The target is a bacterial acyl-CoA thioesterase.

Target sequence: MKIFTTRVRVRYAETDAAQIVYYNSYFLYFEVGRVEMFRQLALPYDARLPIAETACRYRASARFDDLLEIHSFVAELRSKGFRIGCQVHRVNDDGQLTLLAEGHTAMVTAGDDGRPAPLPPAFRKAFEAAASER

Starting nanobody sequence: QVQLVESGGGLVQPGGSLRLSCAASRSVSDAIYVGWYRQAPGKERESVASHFVGLGTNYADSVKGRFTISRDNAKNTVYLQMNSLKPEDTAVYYCTTQYSGRRRSSWGQGTQVTVSS

This is the structural model for those sequences.
């Protein structure tokens, strides 16, 4: 399966008084990775895709001005939804990666009435190709 | 690179059981994600089971309660226990793993499961 990557610099707004990244900021980093994944797939992010579940496991701390590399992949594909796996790394000075946090976000496809609906064909086709890539 | 080899597929009657194995060339104890997918003829590949180490396991609704993902770290092997098999479970089954810091995931070549009388 394809691994989508992007980088983001930690900003002050994401940190506490000790300049340590707040635990909830990692869900914003998951979003950064997911939005970039959609961009790389030429998919609209404004589709009706409410979040049903998200989970994060914390391994190490990040600080203000750390360079992060975010990895995203299609972990589950359902008729009416999907799950995106995500990992947040710090890019160290030697270019190696340190795992900071890992988790996933489950999204459902909502129809115009807000009820679950089939995933649009463009999303299904793009996610199947990404999930099946060697 | 991590190499994965699936085995344990075959022909089984409806209601039967199979255990698929996925042998990994790298320690499965270091994996952060393990997945099983299947592809039936003329169908698209679908997720069967997804395991995020330390965060939980999800199953497709069509297999929930019948299939169980597990691993044996000593043998570097991931398993899919398939019980109460149905003709609709007929497919090629693939495993995949992911490790932190790697920009490539690994797939096996697949193992055929056929459920018919």
């Amino acid at each position: 399966m394809k691994i989508f990557t992007t980088r983001v610099r930690v900003r002050y707004a994401e940190t506490d008084a000790a300049q340590i990244v707040y635990y909830n900021s990692y869900f914003l980093y998951f979003e950064v990775g997911r939005v970039e994944m959609f961009r790389q797939l030429a998919l609209p992010y404004d589709a009706r895709l409410p979040i049903a579940e998200t989970a994060c496991r914390y391994r190490a701390s990040a600080r203000f001005d750390d360079l992060l590399e975010i990895h995203s992949f299609v972990a589950e594909l359902r008729s009416k939804g999907f799950r995106i796996g995500c990992q947040v790394h710090r890019v160290n000075d030697d270019g190696q990666l340190t795992l900071l946090a890992e988790g996933h976000t489950a999204m459902v496809t909502a129809g115009d009435d807000g009820r679950p609906a089939p995933l649009p064909p463009a999303f299904r086709k793009a996610f199947e190709a990404a999930a099946s890539e060697r | 690179q991590v190499q994965l080899v699936e085995s344990g597929g075959g022909l089984v009657q409806p209601g039967g059981s199979l255990r698929l194995s996925c042998a990994a060339s790298r320690s499965v104890s270091d994996a952060i994600y393990v997945g099983w997918y299947r592809q039936a003829p003329g169908k698209e590949r679908e997720s069967v089971a997804s395991h995020f180490v330390g965060l939980g396991t999800n199953y497709a609704d069509s297999v929930k309660g019948r299939f169980t993902i597990s691993r044996d770290n000593a043998k570097n092997t991931v398993y899919l226990q398939m019980n109460s098999l149905k003709p609709e479970d007929t497919a090629v089954y693939y495993c995949t793993t992911q490790y932190s810091g790697r920009r490539r995931s690994s797939w096996g070549q697949g193992t055929q499961v056929t459920v018919s009388s």

Every verdict on binding here, like every structure, is computed rather than measured.

What happens when Y33L replaces a tyrosine in the binder's CDR1 with leucine?

Prediction: The mutant is a far poorer predicted binder than the starting design, which serves as the template. Tyr33 rests against the target's Phe73 and Ala75 and hydrogen-bonds to the Ala75 backbone. Leucine has neither ring nor hydroxyl, and no reliable complex emerges with it, so hydrophobic character alone seems insufficient.

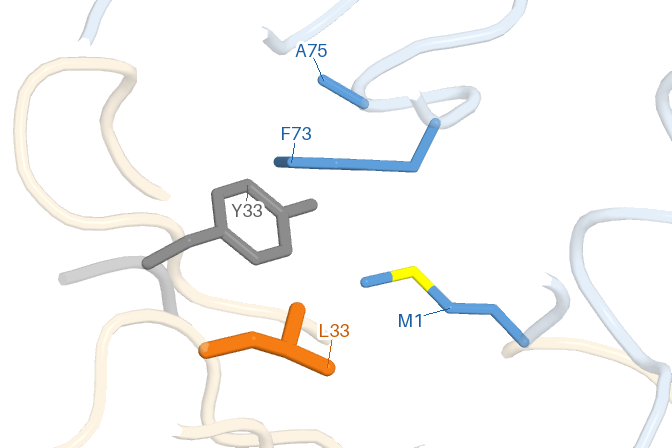
Y33L beside target Met1, Phe73 and Ala75, with the old side chain in gray, the new one in orange and target residues in blue. The close-ups each come from a single predicted structure, whose polar contacts are dashed; the discussion ignores those that don't recur across predictions.

How does Y33A, a much smaller side chain at the same position, compare with the template?

Prediction: It underperforms badly in silico. The binder's placement is again uncertain. A methyl group presumably cannot cover target Phe73 and Ala75 as the tyrosine does, and it offers no hydrogen bond.

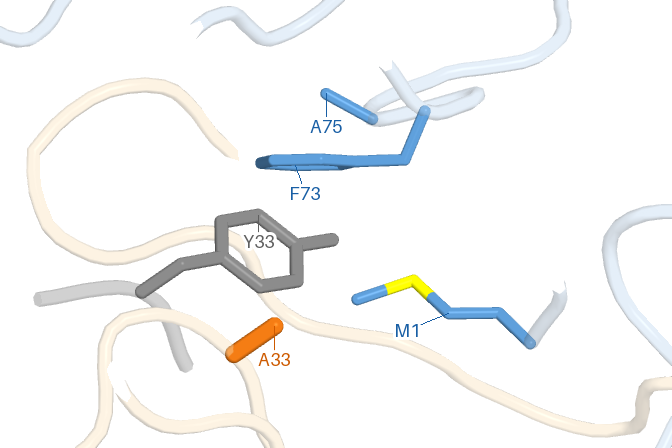
Y33A with target Met1, Phe73 and Ala75.

In CDR2, what comes of F52N, which trades an aromatic ring for an amide?

Prediction: The calculation strongly disfavors it. The binder's Phe52 lies on a patch formed by target Ala75, Arg83, Gly85 and His104, whereas the mutant has no dependable docked arrangement. A short polar group is probably a poor cover for this surface, since burying it costs hydrogen bonds to water.

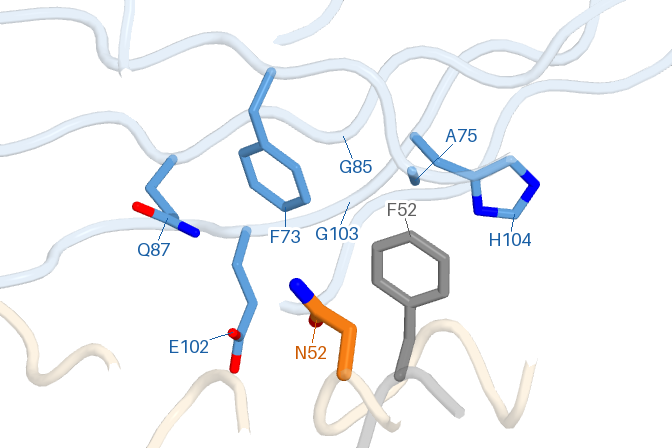
F52N among target residues including Phe73, Ala75, Gly85 and His104.

Next door in CDR2, what does a proline do in V53P?

Prediction: This change is computed to be unfavorable. The backbone of binder Val53 hydrogen-bonds to target Arg57, while Pro53 keeps no lasting contact. Farther away, the binder's Tyr37 and Ser105 lose hydrogen bonds to the target backbone, and its Gln98 leaves target Phe73. Proline's rigidity may reshape the loop enough to shift the whole binder.

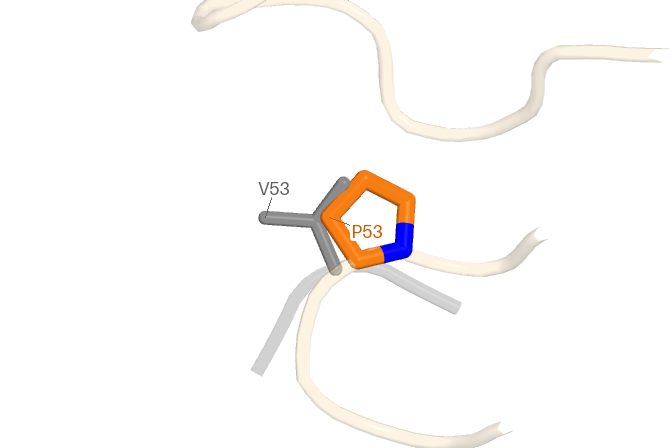
V53P, with no target residue near enough to draw.

Turning to CDR3, what if G101L gives a glycine a side chain?

Prediction: The mutant underperforms by a wide margin in silico. Binder Gly101 makes a backbone hydrogen bond to target His89, and with leucine no convincing pose is found. The close approach may leave no room for bulk, or the loop may need a conformation that glycine adopts most easily.

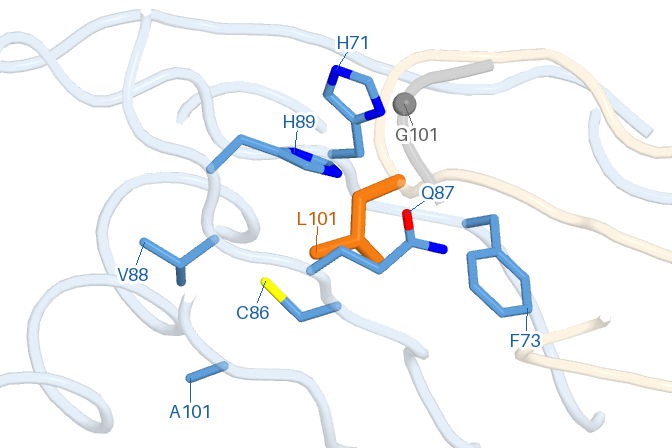
G101L laid onto the template's pose, near target residues including His71, Phe73, Gln87 and His89.

At the base of CDR3, T96V swaps a hydroxyl for a methyl. Which way does that go?

Prediction: It outperforms the template in silico and takes its place. Threonine and valine both only graze target Met1, so direct contacts do not explain the gain. Elsewhere, the binder's framework residues Tyr37 and Arg45 gain hydrogen bonds to the backbones of target Ala131 and Ser132, respectively. Binder Ile32 leaves target Glu102, and binder Tyr33 gives up its contact with target Phe73 and its bond to Ala75. The binder appears to settle differently, toward the target's C-terminal helix.

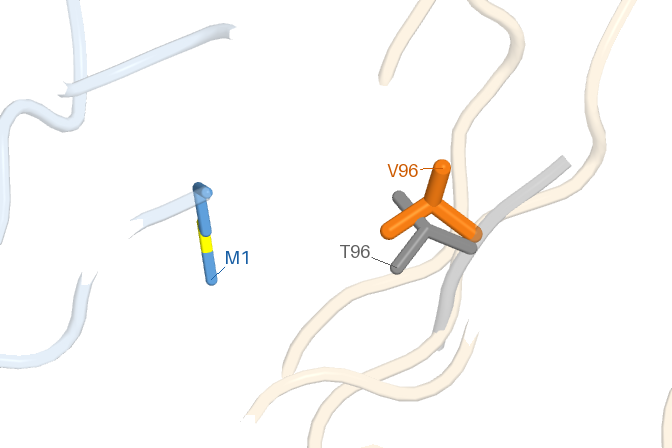
T96V near target Met1, with the old binder laid onto the new pose.

With Val96 carried forward, what does Q98K do by adding a positive charge to CDR3?

Prediction: The result is a poorer predicted binder. Binder Gln98 touches target Met1 and Ile3. Lysine reaches Ile3, His71, Phe73 and Gln87 on the target, hydrogen-bonding to His71 and Gln87, and the lost CDR1 contacts return. However, binder Tyr37 and Trp107 part from target Ser132, and Trp107 from Glu133 too. Those losses, or the cost of partly burying a charge, may outweigh the new bonds.

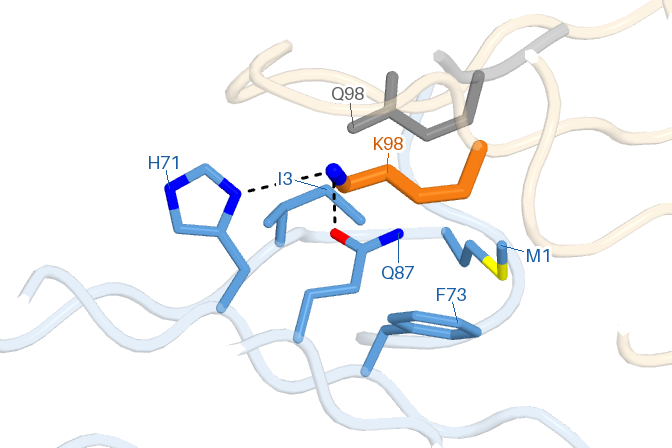
Q98K with target Met1, Ile3, His71, Phe73 and Gln87.

What follows when S100A removes a hydroxyl from CDR3?

Prediction: The change is computed to be favorable, and it joins T96V in the template. Binder Ser100 only brushes target His89 and Leu99, whereas alanine sits against Leu99, a natural partner for a nonpolar methyl. In addition, binder Tyr33 regains target Phe73, and the backbone of binder Arg102 bonds to target His71. The loop probably lies more snugly on the target's strands.

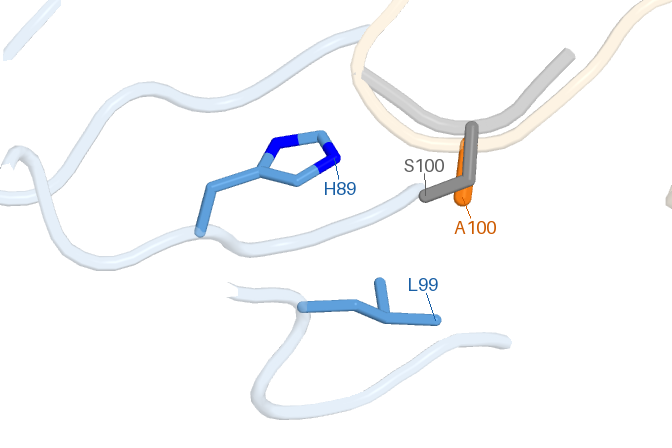
S100A beside target His89 and Leu99.

One residue earlier, how does the exchange of tyrosine for arginine in Y99R fare?

Prediction: It is heavily disfavored by the calculation. Neither residue holds a steady contact with the target, and the only difference elsewhere is that binder Arg45 gains packing against target Ser132. The contacts do not account for the drop, though the tyrosine might support the shape of CDR3.

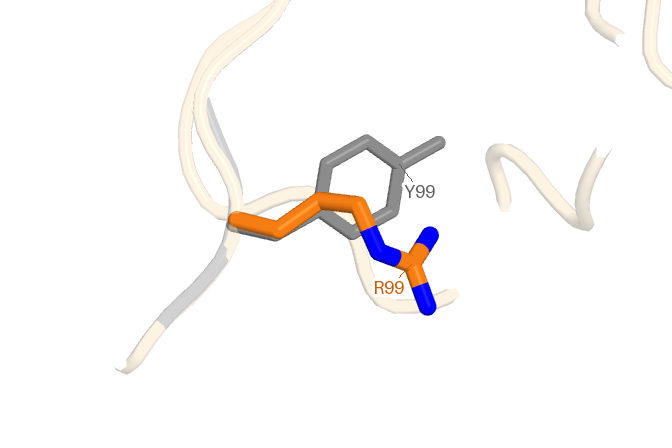
Y99R, with no target residue within drawing range.

What does Q98K do now that the template carries Ala100?

Prediction: It underperforms again in silico, this time severely. Lysine once more trades target Met1 for Phe73 and hydrogen bonds to His71 and Gln87. Binder Tyr33 regains target Ala75, but binder Tyr37 loses its hold on target Ala131 and Ser132. In both templates, then, lysine gains contacts on the strands while the framework loses them on the helix, apparently a poor exchange.

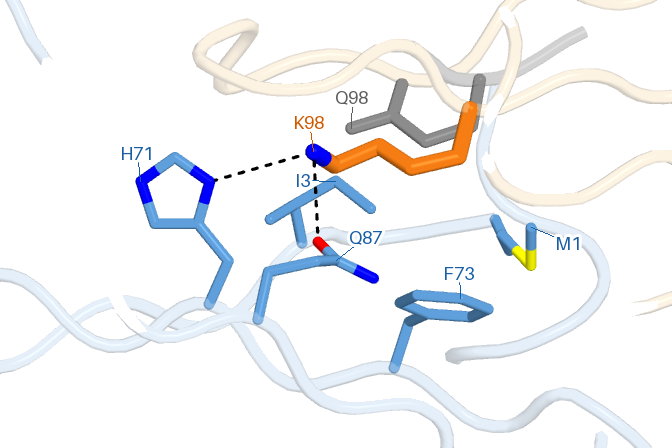
Q98K in the Ala100 template, with target Met1, Ile3, His71, Phe73 and Gln87.

Back in CDR2, what is the effect of a long, positive side chain in N58R?

Prediction: The calculation finds it about neutral, and the template stays as it is. Binder Asn58 lightly touches target Glu76 and Arg78. Arginine forms a salt bridge with Glu76 but also approaches the target's positive Arg78 and Arg83, while binder Ile32 loses target Phe73. Attraction and repulsion plausibly cancel on this patch of mixed charge.

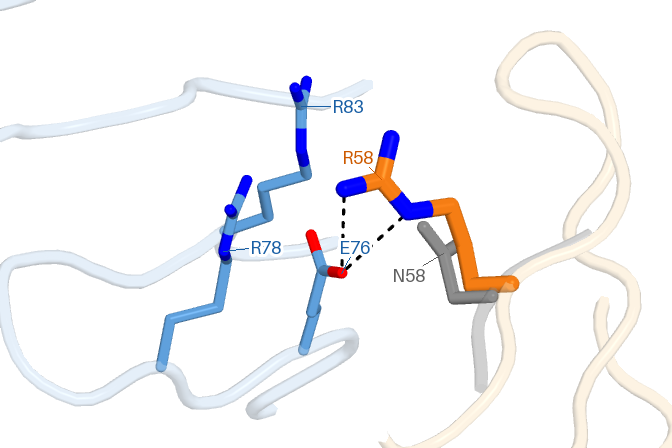
N58R with target Glu76, Arg78 and Arg83.

Suppose Y33M puts a flexible methionine in CDR1. What then?

Prediction: The mutant is a much poorer predicted binder. In this template Tyr33 contacts target Met1 and Phe73, and methionine retains only Met1. Among other shifts, binder Arg102 loses its bond to target His71. Leucine, alanine and methionine all fall far short, which suggests that the aromatic ring matters, especially as this template lacks the tyrosine's hydrogen bond to target Ala75.

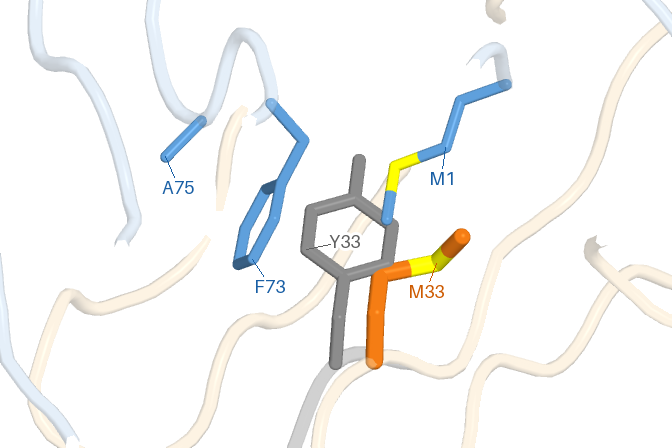
Y33M beside target Met1, Phe73 and Ala75.

How does the design respond to R103E, a charge reversal in CDR3?

Prediction: The reversal is computed to be highly unfavorable. Binder Arg103 lies against target Thr5 and forms a salt bridge with Glu69, although the target's Arg7 is nearby. Glutamate could in principle pair with Arg7, yet the model yields no trustworthy complex. Replacing the attraction to Glu69 with repulsion is the likely cause.

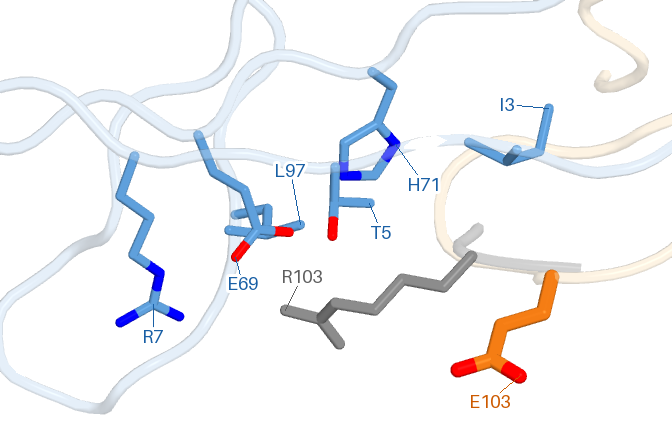
R103E among target residues including Thr5, Arg7 and Glu69.

And what of the neighboring arginine, made nonpolar by R104L?

Prediction: This mutant greatly underperforms in silico. Arginine and leucine alike make only glancing contact with target Ile3, so the interface offers no clear explanation. An effect on the loop's conformation or the binder's charge is possible.

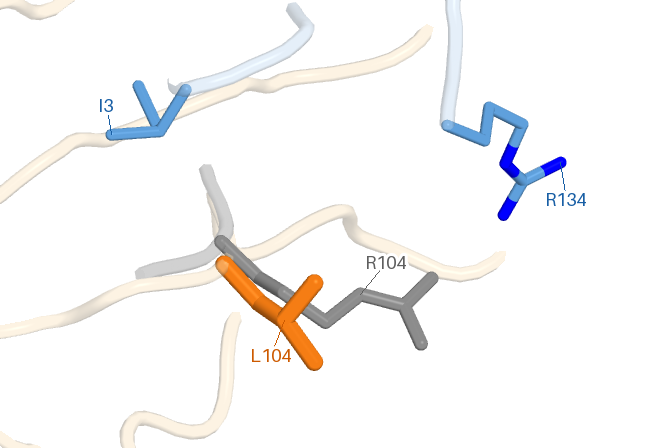
R104L with target Ile3 and Arg134.

What happens when F52L puts a branched aliphatic side chain in CDR2?

Prediction: The mutant is a better predicted binder and becomes the template, keeping Val96 and Ala100. Binder Phe52 contacts target Phe73, Ala75, Gly85 and His104, of which leucine keeps Ala75 and His104. Binder Val96 takes over from Gln98 against target Met1, and binder Trp107 gains a hydrogen bond to the backbone of target Glu133. Taken with F52N, this suggests that the site needs a hydrophobic group but not a ring, and that leucine's smaller size may let other parts settle.

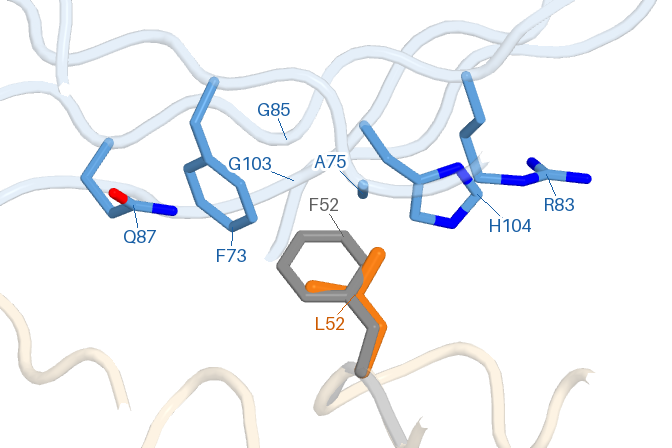
F52L among target residues including Phe73, Ala75, Gly85 and His104.

On this template, how does G101I, an isoleucine in CDR3, turn out?

Prediction: The calculation disfavors it sharply. The template holds the backbone bond from its Gly101 to target His89, but the mutant cannot be placed with confidence. The result matches G101L and again points to tight space or a need for glycine's backbone freedom.

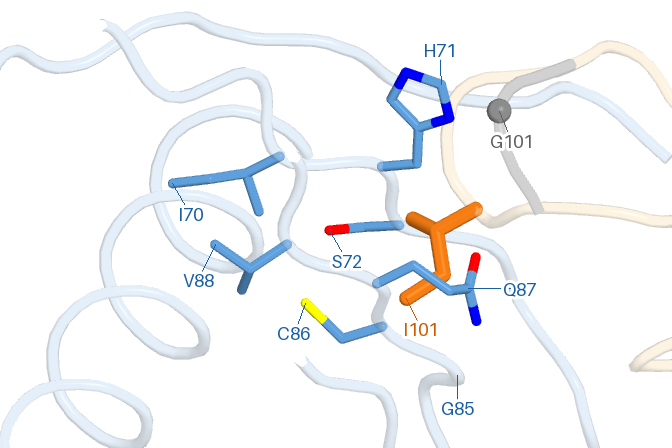
G101I laid onto the template's pose, near target residues including His71, Ser72 and Gln87.

What if R102G removes the side chain of the next CDR3 residue?

Prediction: A far poorer predicted binder results. Binder Arg102 bonds to target His71 through its backbone, which glycine could also do, yet no well-defined complex forms in the model. That contact alone does not explain the loss. Two consecutive glycines may leave the loop too flexible to present its backbone to the target.

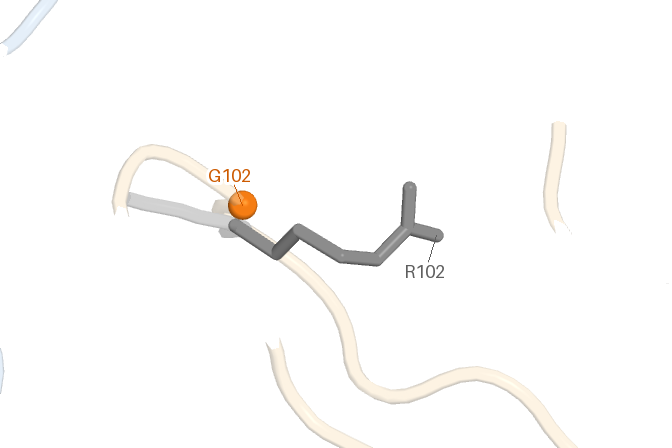
R102G, with no target residue close enough to appear.

Near the end of CDR3, what does S105I do by replacing a small polar residue with a larger nonpolar one?

Prediction: It is computed to be very unfavorable. Binder Ser105 nestles against target Met1 and hydrogen-bonds to its backbone, while the mutant has no credible pose. Isoleucine lacks the hydroxyl and may also crowd the target's N-terminus.

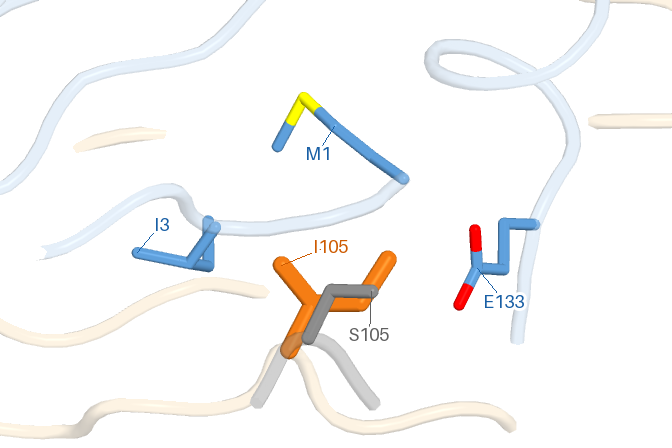
S105I with target Met1, Ile3 and Glu133.

The best design overall is T96V/S100A/F52L, which far outperforms the starting nanobody in silico and has a confidently predicted interface.

Final sequence: QVQLVESGGGLVQPGGSLRLSCAASRSVSDAIYVGWYRQAPGKERESVASHLVGLGTNYADSVKGRFTISRDNAKNTVYLQMNSLKPEDTAVYYCVTQYAGRRRSSWGQGTQVTVSS

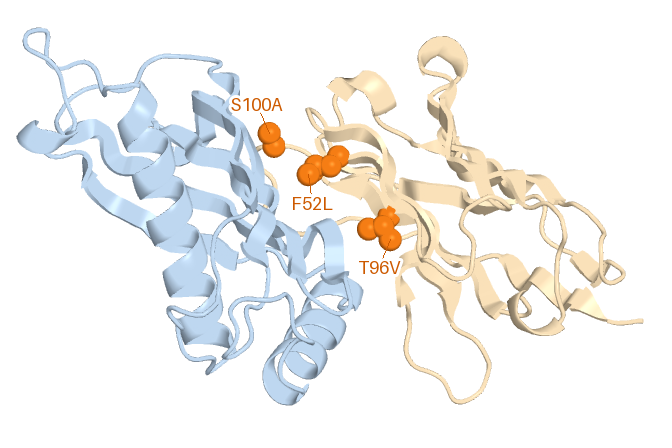
The final complex, with the target in pale blue, the binder in pale orange and the side chains of T96V/S100A/F52L as orange spheres.

What, then, does this target want from a binder? Along its strands, the predictions favor an aromatic Tyr33 against target Phe73, a hydrophobic Leu52 against target Ala75 and His104, and a small nonpolar Ala100 against target Leu99. CDR3 supplies polar anchors: the backbones of Gly101 and Arg102 bond to target His89 and His71, positive Arg103 pairs with target Glu69, and Ser105 bonds to target Met1, beside the binder's nonpolar Val96. The framework shares the load, with Tyr37, Arg45, Trp107 and Gly108 holding the target from Ala131 to Arg134.

In the binder, the predictions disfavor losing the ring at 33, asparagine at 52, proline at 53, lysine at 98, bulk at 101 or 105, glycine at 102 and a negative charge at 103. They also favor keeping Tyr99 and Arg104, despite their lack of firm target contacts. An added salt bridge or hydrogen bond is no guarantee of a predicted gain, and the changes favored here are modest ones that leave a nonpolar side chain of similar or smaller size.